# Editing an antibody Fv against a barrier-to-autointegration factor-like protein

Target, barrier-to-autointegration factor-like protein from Gadus: MATTTKKHADLVSEPLGRKRSDALPGIGNVLGERLVTNGFEKASMVVGQYMVLGKDEVRFNRWLHDTSGANNKQQYDCHKAIKEWTDSYM

Starting Fv, numbered sequentially along each chain: VH: EVQLVQSGAEVKKPGSSVKVSCKASGGTFRKYLYSWVRQAPGQGLEWMGAILLILDITNYAQKFQGRVTITADESTSTAYMELSSLRSEDTAVYYCARSKDFGSPLDYWGQGTLVTVSS VL: NFMLTQPHSVSESPGKTVTISCTRSSGEIDGRHLQWYQQRPGSAPTTVIYEGNKRPSGVPDRFSGSIDSSSNSASLTISGLKTEDEADYYCQSIDTTPQRRIFGGGTKLTVL

Modelled complex:
Amino acid sequence: MATTTKKHADLVSEPLGRKRSDALPGIGNVLGERLVTNGFEKASMVVGQYMVLGKDEVRFNRWLHDTSGANNKQQYDCHKAIKEWTDSYM
Amino acid sequence: EVQLVQSGAEVKKPGSSVKVSCKASGGTFRKYLYSWVRQAPGQGLEWMGAILLILDITNYAQKFQGRVTITADESTSTAYMELSSLRSEDTAVYYCARSKDFGSPLDYWGQGTLVTVSS
Amino acid sequence: NFMLTQPHSVSESPGKTVTISCTRSSGEIDGRHLQWYQQRPGSAPTTVIYEGNKRPSGVPDRFSGSIDSSSNSASLTISGLKTEDEADYYCQSIDTTPQRRIFGGGTKLTVL
Repeated sequence: MATTTKKHADLVSEPLGRKRSDALPGIGNVLGERLVTNGFEKASMVVGQYMVLGKDEVRFNRWLHDTSGANNKQQYDCHKAIKEWTDSYM
Repeated sequence: EVQLVQSGAEVKKPGSSVKVSCKASGGTFRKYLYSWVRQAPGQGLEWMGAILLILDITNYAQKFQGRVTITADESTSTAYMELSSLRSEDTAVYYCARSKDFGSPLDYWGQGTLVTVSS
Repeated sequence: NFMLTQPHSVSESPGKTVTISCTRSSGEIDGRHLQWYQQRPGSAPTTVIYEGNKRPSGVPDRFSGSIDSSSNSASLTISGLKTEDEADYYCQSIDTTPQRRIFGGGTKLTVL
């Protein structure tokens, strides 16, 4: 709880910079390493994938599950933060 | 009006490097993806890599990994591509092109820069 | 990592219809990231189809695109061929790991 809430607040309050993928809400060490293995080591790259998928929640969540193994809660937390960030900064 | 203006043609020796510039106008430079695409004489289009400043993304085609460096200077709205360890097969027209992201079409292209690698 | 395979050349007479194929070697073809470009000699490419079947403003409606999931391919169809359609045509899609663009090999269209 506190870790996901803190990750969300930290992410949406500033530019992404060099943040790692496990800085994304819902993405811990295990999911983060899977993202790294698939070429998504930085949070910005995961946001880039969201953009490539047309900012489509369903398609993004499916990709996140297939690429990292994220469950429904992790998908929701990650997508919500990325959407909020892109609405603010893009 | 969106316009991409590239630096002029270059003649290089094998083993040297070349750095091509692409000055953009129209829109907010940091929000757009700038790709580099080359085309050897009589051959097809070959994507080399791209930069998107707002997401701090720089991606390269595997073929060019280790030899290509793509950078950008937001203050001058200019993207750069540097290709090192040049060989004769690197003789090509080098284009810069702009898109909204990786999944969107490359809707704006520079005029191309001919790089000739000869001894 | 995948390839997009196009025929090297196609030809057809003015007024007729031509179809250029673009076959993806592995992974499912996704029209949402599938573009077609036209390149005339000495010029930079221009977009004629995006998102598999959509036309940019200014592109005539005789240009159309389609996706065939069963053959894992995209097609560019040009009806009512005109001599000005003589050009090279490239399909392009993306690789997602990491995000990269992949062009097909290109097809030379000759209008006889």

All structures and binding outcomes described here were predicted by a model, and none was measured.

## Round 1

The edits were heavy-chain Ile54→Leu/Leu55→Thr and light-chain Thr96→Val. Ile54 had rested on target Met90, while Leu55 lay against target Val47, Trp85 and Met90 and made a backbone hydrogen bond to Ser44. Thr96 had grazed target Phe40 and Gln49. The variant came out far behind the starting design in the prediction, with no reliable bound arrangement. A small polar residue at 55 may have suited the hydrophobic patch poorly.

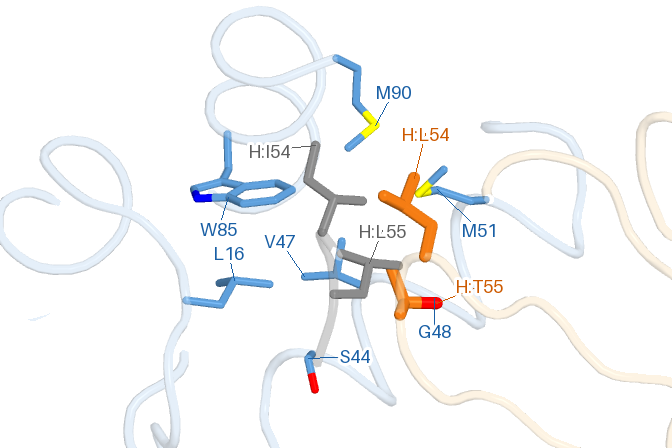
Heavy-chain Ile54→Leu/Leu55→Thr near target Val47, Trp85 and Met90, with old side chains gray, new ones orange and target residues blue. Dashes in these pictures mark polar contacts in a single prediction; only those that persist from model to model count as bonds in the text.

## Round 2

Heavy-chain Leu55→Glu was paired with light-chain His33→Met, replacing the same leucine and a histidine that touched target Val52 and hydrogen-bonded to its backbone. The calculation strongly disfavored the pair and could not place the Fv with confidence. Burying a carboxylate among nonpolar residues was a plausible cost, as was removing the histidine's hydrogen bond.

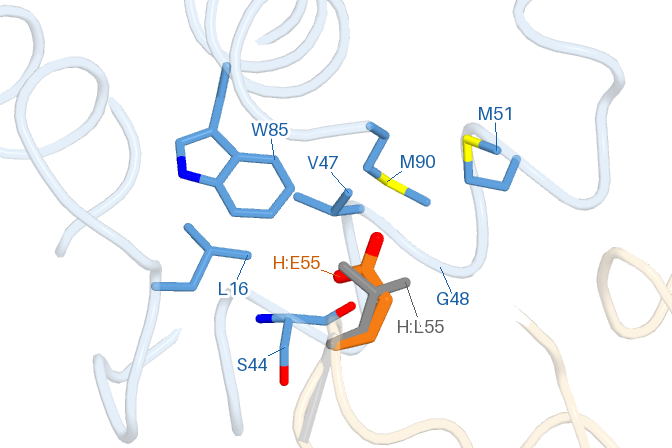
Heavy-chain Leu55→Glu, overlaid on the earlier pose, near target Val47, Trp85 and Met90.

## Round 3

Heavy-chain Ile57→Asp changed a residue in light contact with target Ser44, Met45 and Gly48. By the model, this edit alone made the Fv far less likely to bind, and no dependable complex emerged. The uncharged surface probably could not compensate for stripping water from an aspartate.

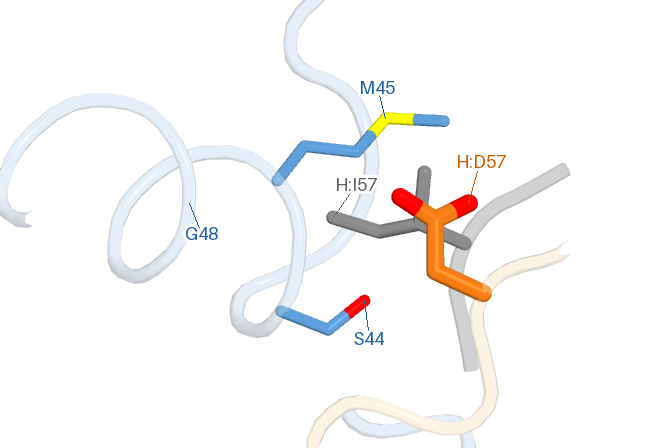
Heavy-chain Ile57→Asp beside target Ser44, Met45 and Gly48.

## Round 4

In heavy-chain Asp101→Leu/Phe102→Gly, the aspartate had brushed target Met51 and the phenylalanine had leaned on target Val52. The variant fell behind in the prediction, its placement uncertain. Glycine may have both removed packing and loosened CDR-H3, although the edits were not separated.

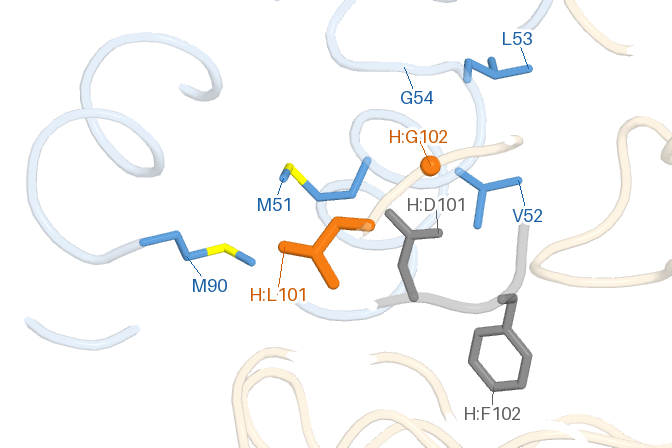
Heavy-chain Asp101→Leu/Phe102→Gly near target Met51 and Val52.

## Round 5

Heavy-chain Asp101→Trp, beside target Met51, accompanied light-chain Arg32→Asp/Thr97→His. Arg32 had formed a salt bridge with target Asp56 while pressing against the like-charged target Arg59, and Thr97 had skimmed target Asn38 and Phe40. The set was strongly disfavored by the calculation. No trustworthy structure was available to explain why, and the starting design remained the incumbent.

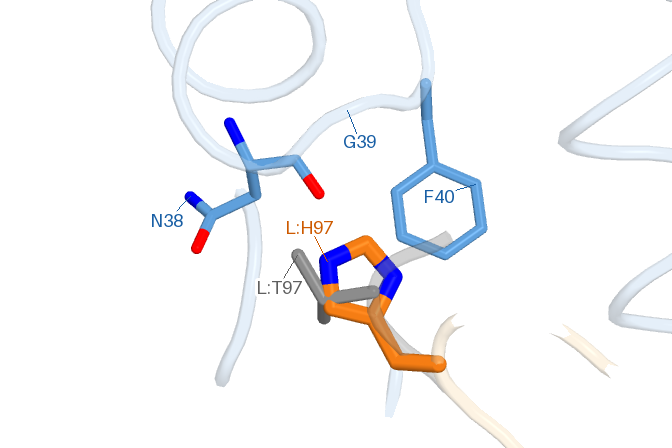
Light-chain Thr97→His near target Asn38, Gly39 and Phe40.

## Round 6

Light-chain Arg32→Leu/Gln99→Trp replaced the arginine next to target Asp56 and Arg59, and a glutamine that hydrogen-bonded to target Gln49 and touched Val52. This variant came out ahead in the prediction and became the incumbent.

Leu32 settled against target Leu53, Gly54 and Arg59, Trp99 only grazed target Val52, and heavy-chain Ile54 gained contact with target Tyr89. Exchanging charge repulsion for nonpolar packing may have outweighed the lost polar bonds, but neither edit was tested alone.

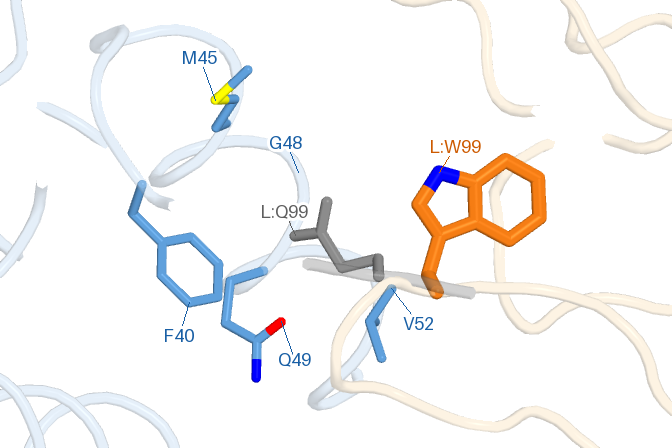
Light-chain Gln99→Trp near target Phe40, Gln49 and Val52.

## Round 7

Heavy-chain Leu52→Phe enlarged a residue that scarcely reached target Met90. The calculation favored the edit, and it was carried forward. Phe52 contacted target Met51 and Met90, and heavy-chain Ile57 closed onto target Ser44 and Met45. The ring probably filled space that leucine had left open, and flexible methionine side chains fit well against aromatic faces.

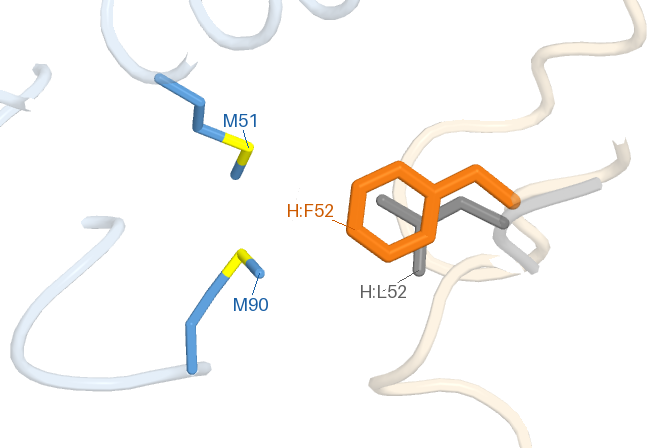
Heavy-chain Leu52→Phe with target Met51 and Met90.

## Round 8

The edits were heavy-chain Leu55→Gly/Asp101→Ser/Phe102→Glu. On the target, Leu55 had engaged Ser44, Val47, Met51 and Trp85, Asp101 had touched Met51, and Phe102 had covered Gly48, Met51 and Val52. Binding became far less likely, by the model, which found no convincing pose. Removing two large nonpolar side chains and putting a charge in place of one probably undermined the hydrophobic center.

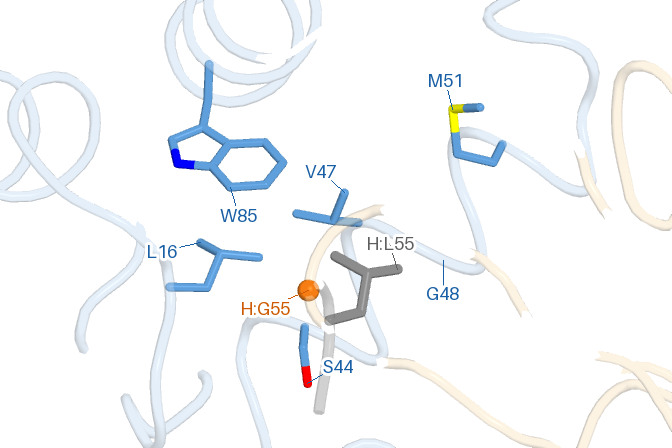
Heavy-chain Leu55→Gly near target Ser44, Val47, Met51 and Trp85.

## Round 9

Heavy-chain Asp101→Trp/Gly103→Tyr was combined with light-chain Thr96→His. Asp101 had rested on target Met51, Gly103 had grazed target Met51 and Val52, and Thr96 had brushed target Gln49 and Val52. The prediction put the variant far behind the incumbent.

Trp101 reached target Met51 and Lys55, Tyr103 met target Gly54, and His96 met target Val52. However, heavy-chain Leu55 lost packing against target Ser44 and Met51, as did heavy-chain Ile57 against Ser44. The added bulk may have shifted CDR-H2 out of position.

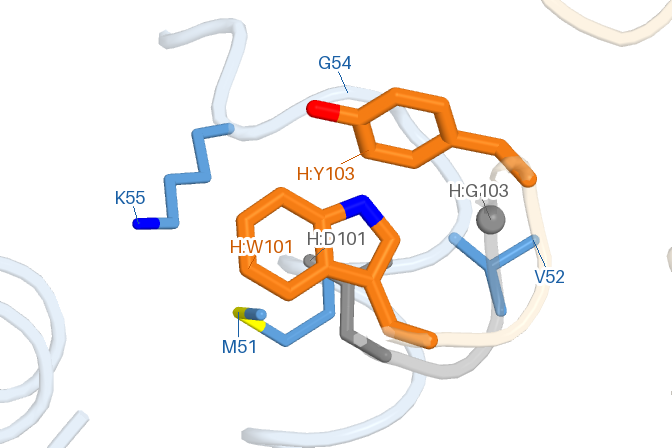
Heavy-chain Asp101→Trp/Gly103→Tyr near target Met51, Gly54 and Lys55.

## Round 10

Light-chain Thr96→Val swapped a hydroxyl for a methyl group at a glancing contact with target Gln49 and Val52. The variant came out about level in the prediction and was not kept. Valine touched the same residues just as lightly, while heavy-chain Ile57 slipped from target Ser44. This tolerance suggested that the heavy-chain edits had driven the loss in round 1, although the background differed.

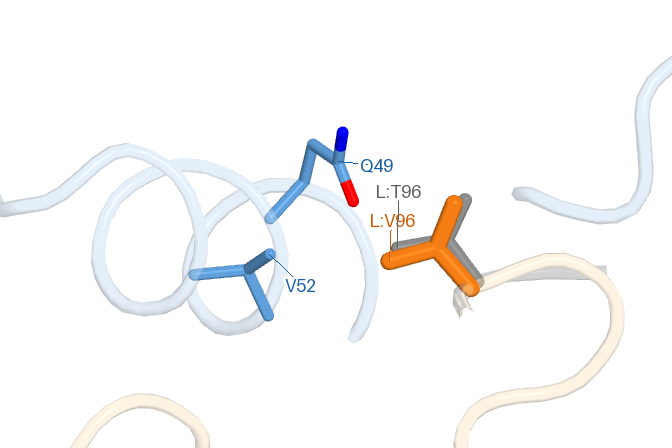
Light-chain Thr96→Val beside target Gln49 and Val52.

## Round 11

Heavy-chain Leu33→Ala/Asp101→Glu came with light-chain Leu32→Arg. Leu33 had no stable target contact, Asp101 lay on target Met51, and Leu32 on target Leu53, Gly54 and Arg59. The calculation strongly disfavored the combination.

Glu101 formed a salt bridge with target Lys55, but Arg32 gave up the Leu53 and Gly54 contacts and again placed a positive charge beside Arg59. That repulsion probably contributed, and Ala33, still off the target, may have weakened support for the loops.

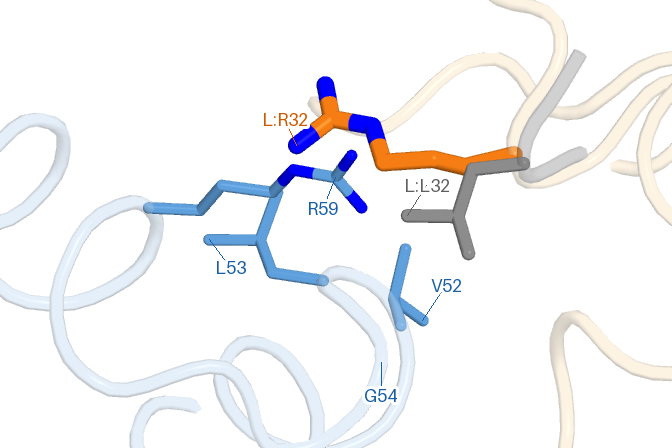
Light-chain Leu32→Arg near target Leu53, Gly54 and Arg59.

## Round 12

Light-chain Leu32→Phe altered the residue facing target Leu53, Gly54 and Arg59. By the model, binding was about as likely as before, so leucine stayed. Phe32 kept the same partners. Light-chain Trp99 gained packing on target Phe40, Met45 and Gly48, but heavy-chain Leu55 and Phe102 lost theirs on target Met51, and Phe102 also left Gly48. These shifts may have offset each other.

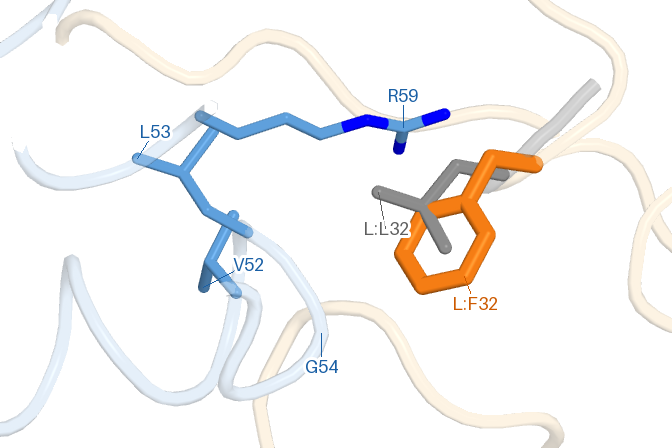
Light-chain Leu32→Phe near target Leu53, Gly54 and Arg59.

## Round 13

Heavy-chain Phe102→Leu was joined by light-chain Leu32→Val/Thr96→Val. On the target, Phe102 had covered Gly48, Met51 and Val52, Leu32 had contacted Leu53, Gly54 and Arg59, and Thr96 had skimmed Gln49 and Val52. The set was favored by the calculation, and all three edits entered the incumbent.

Leu102 retained target Gly48 and Met51, and Val32 retained target Leu53 and Arg59. Light-chain Val96 and Ile94 now pressed on target Val52, and light-chain Thr97 on target Gly39 and Phe40. The heavy chain gave up contacts with target Val47 and Ser44 through Leu55 and Ile57, respectively, and a backbone hydrogen bond to target Lys42. Since Thr96→Val alone had been neutral, the smaller residues at 102 and 32 may have let CDR-L3 sit closer.

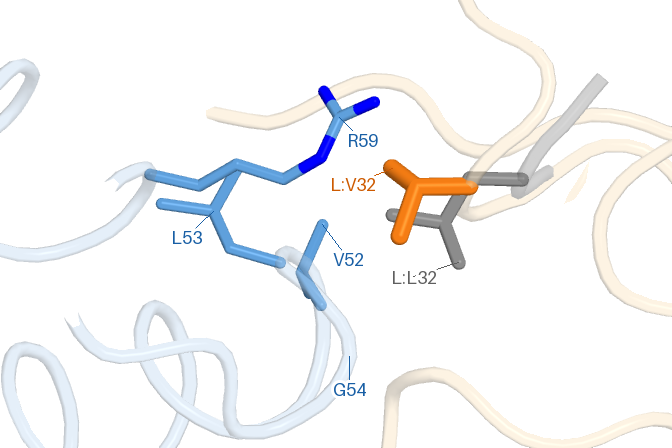
Light-chain Leu32→Val near target Leu53, Gly54 and Arg59.

## Round 14

In light-chain His33→Tyr/Arg100→His, His33 had rested on target Val52 and Arg100 had no lasting target contact. The pair came out behind in the prediction. Tyr33 touched target Val52 and Leu53, and His100 made no steady contact. Heavy-chain Asp101 lost the incumbent's salt bridge to target Lys55, and light-chain Thr97 left target Gly39, suggesting a disturbed fit.

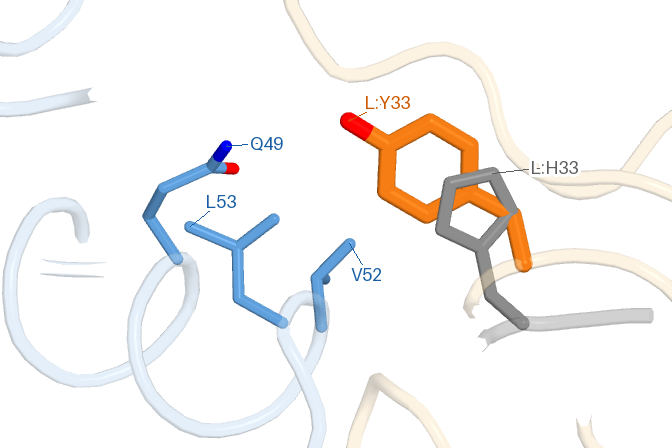
Light-chain His33→Tyr near target Gln49, Val52 and Leu53.

## Round 15

Heavy-chain Phe52→Ile/Asp56→Trp was combined with light-chain His33→Ile. Phe52 had spanned target Met51 and Met90, Asp56 had formed a salt bridge with target Arg18, and His33 had touched target Val52. The model judged the variant far less likely to bind and gave no reliable complex. Losing both the ring favored in round 7 and a charge pair was a plausible cause.

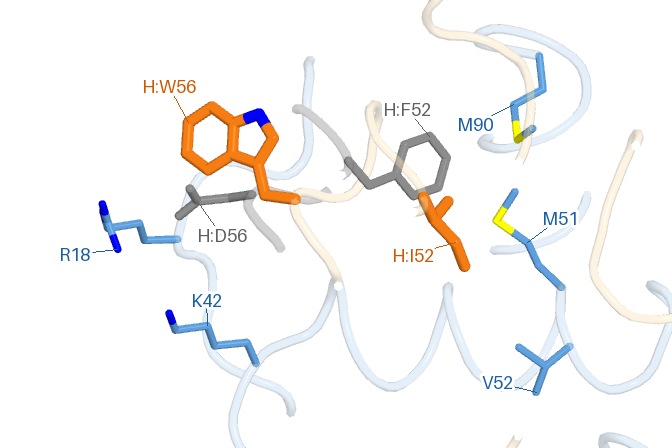
Heavy-chain Phe52→Ile/Asp56→Trp near target Arg18, Lys42, Met51 and Met90.

## Round 16

The edits were heavy-chain Leu102→Pro and light-chain Val32→Gln/Thr97→Ser. On the target, Leu102 had contacted Gly48 and Met51, Val32 had met Leu53 and Arg59, and Thr97 had lain on Gly39 and Phe40. The calculation disfavored the variant.

Pro102 touched target Met51 and Val52, Gln32 hydrogen-bonded to target Arg59 and the Leu53 backbone, and Ser97 only brushed target Phe40. CDR-H2 regained some earlier contacts, but heavy-chain Ile54 left target Tyr89, light-chain His33 left target Val52, and the salt bridge to target Lys55 broke. The new hydrogen bonds apparently did not repay these losses.

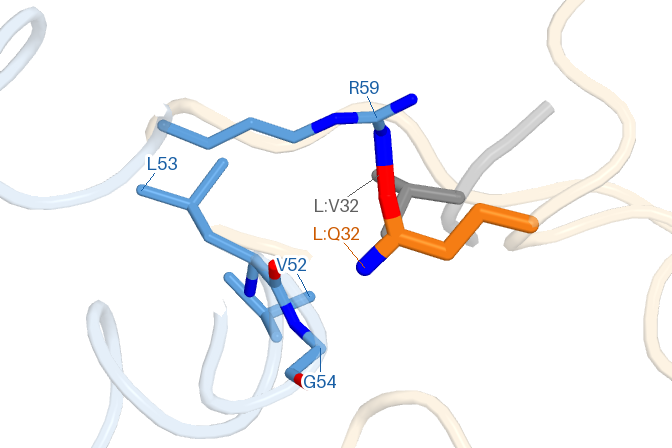
Light-chain Val32→Gln near target Leu53 and Arg59.

## Round 17

Light-chain Glu28→Ser/His33→Tyr changed a glutamate without stable target contact and the histidine on target Val52. The variant trailed the incumbent in the prediction. Ser28 stayed clear of the target and Tyr33 added contact with target Leu53, so the contacts did not explain the result. Tyrosine was common to this round and round 14, making it a suspect, though it was never tested alone.

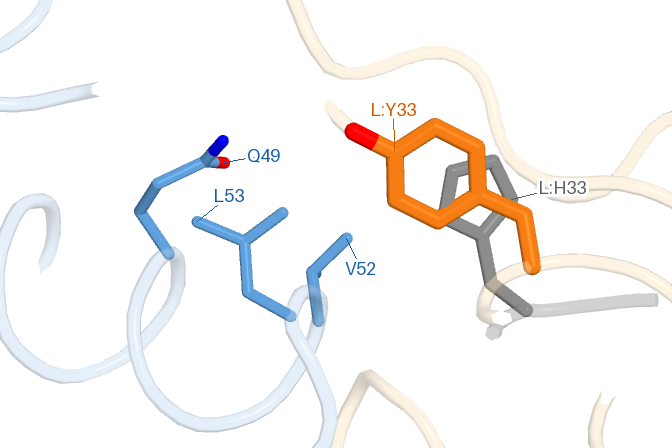
Light-chain His33→Tyr beside target Gln49, Val52 and Leu53.

## Round 18

Heavy-chain Asp56→Lys/Asp101→Ser replaced the salt-bridge partners of target Arg18 and Lys55, respectively; Asp101 had also touched target Met51. The pair was strongly disfavored by the calculation, which left the binding geometry unresolved. Removing both acids and adding a positive charge near Arg18 probably spoiled the charge complementarity.

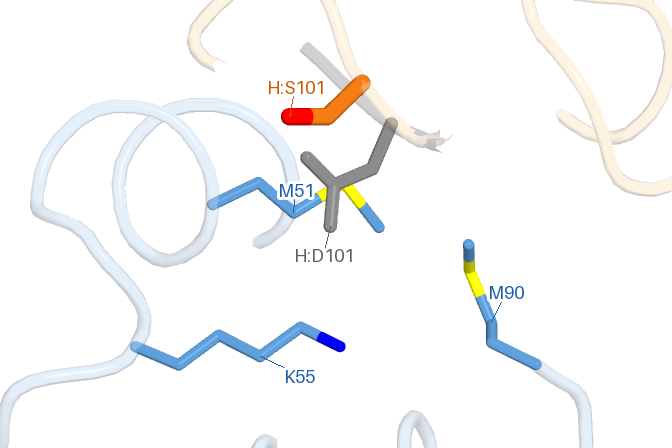
Heavy-chain Asp101→Ser, overlaid on the earlier pose, near target Met51, Lys55 and Met90.

## Final design and target preferences

The best design was the round 13 variant, which came out far ahead of the start in the prediction and had a confidently modelled interface. It carried heavy-chain Leu52→Phe/Phe102→Leu and light-chain Arg32→Val/Thr96→Val/Gln99→Trp.

Final Fv: VH: EVQLVQSGAEVKKPGSSVKVSCKASGGTFRKYLYSWVRQAPGQGLEWMGAIFLILDITNYAQKFQGRVTITADESTSTAYMELSSLRSEDTAVYYCARSKDLGSPLDYWGQGTLVTVSS VL: NFMLTQPHSVSESPGKTVTISCTRSSGEIDGVHLQWYQQRPGSAPTTVIYEGNKRPSGVPDRFSGSIDSSSNSASLTISGLKTEDEADYYCQSIDVTPWRRIFGGGTKLTVL

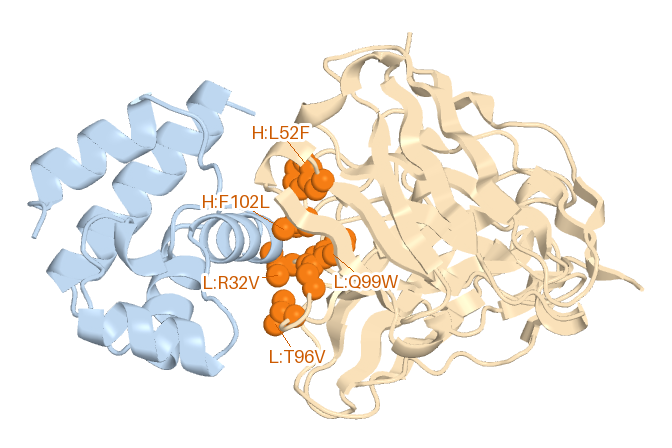
The final complex, with the target pale blue, the binder pale orange and side chains that differ from the start as orange spheres.

The predictions favored closely fitted nonpolar side chains around target Met51 and Val52. On the heavy chain, these were an aromatic at 52 against target Met51 and Met90 (the only gain traced to a single edit), Ile54 against target Tyr89 and Met90, Leu55 against target Ser44, Met51 and Trp85, and Leu102 over target Gly48 and Met51. Light-chain His33, Ile94 and Val96 surrounded target Val52, while light-chain Thr97 covered target Gly39 and Phe40. Beside target Arg59, the favored designs had a nonpolar residue at light-chain position 32.

Acidic residues complemented the basic rim, with heavy-chain Asp56 and Asp101 pairing with target Arg18 and Lys55, and light-chain Asp30 with target Arg59. The predictions disfavored aspartate at heavy-chain 57. Less directly, because the edits came in groups, they argued against small or polar residues at heavy-chain 55, removal of the heavy-chain aspartates, extra bulk at heavy-chain 101 and 103, a charge at light-chain 32, and tyrosine at light-chain 33.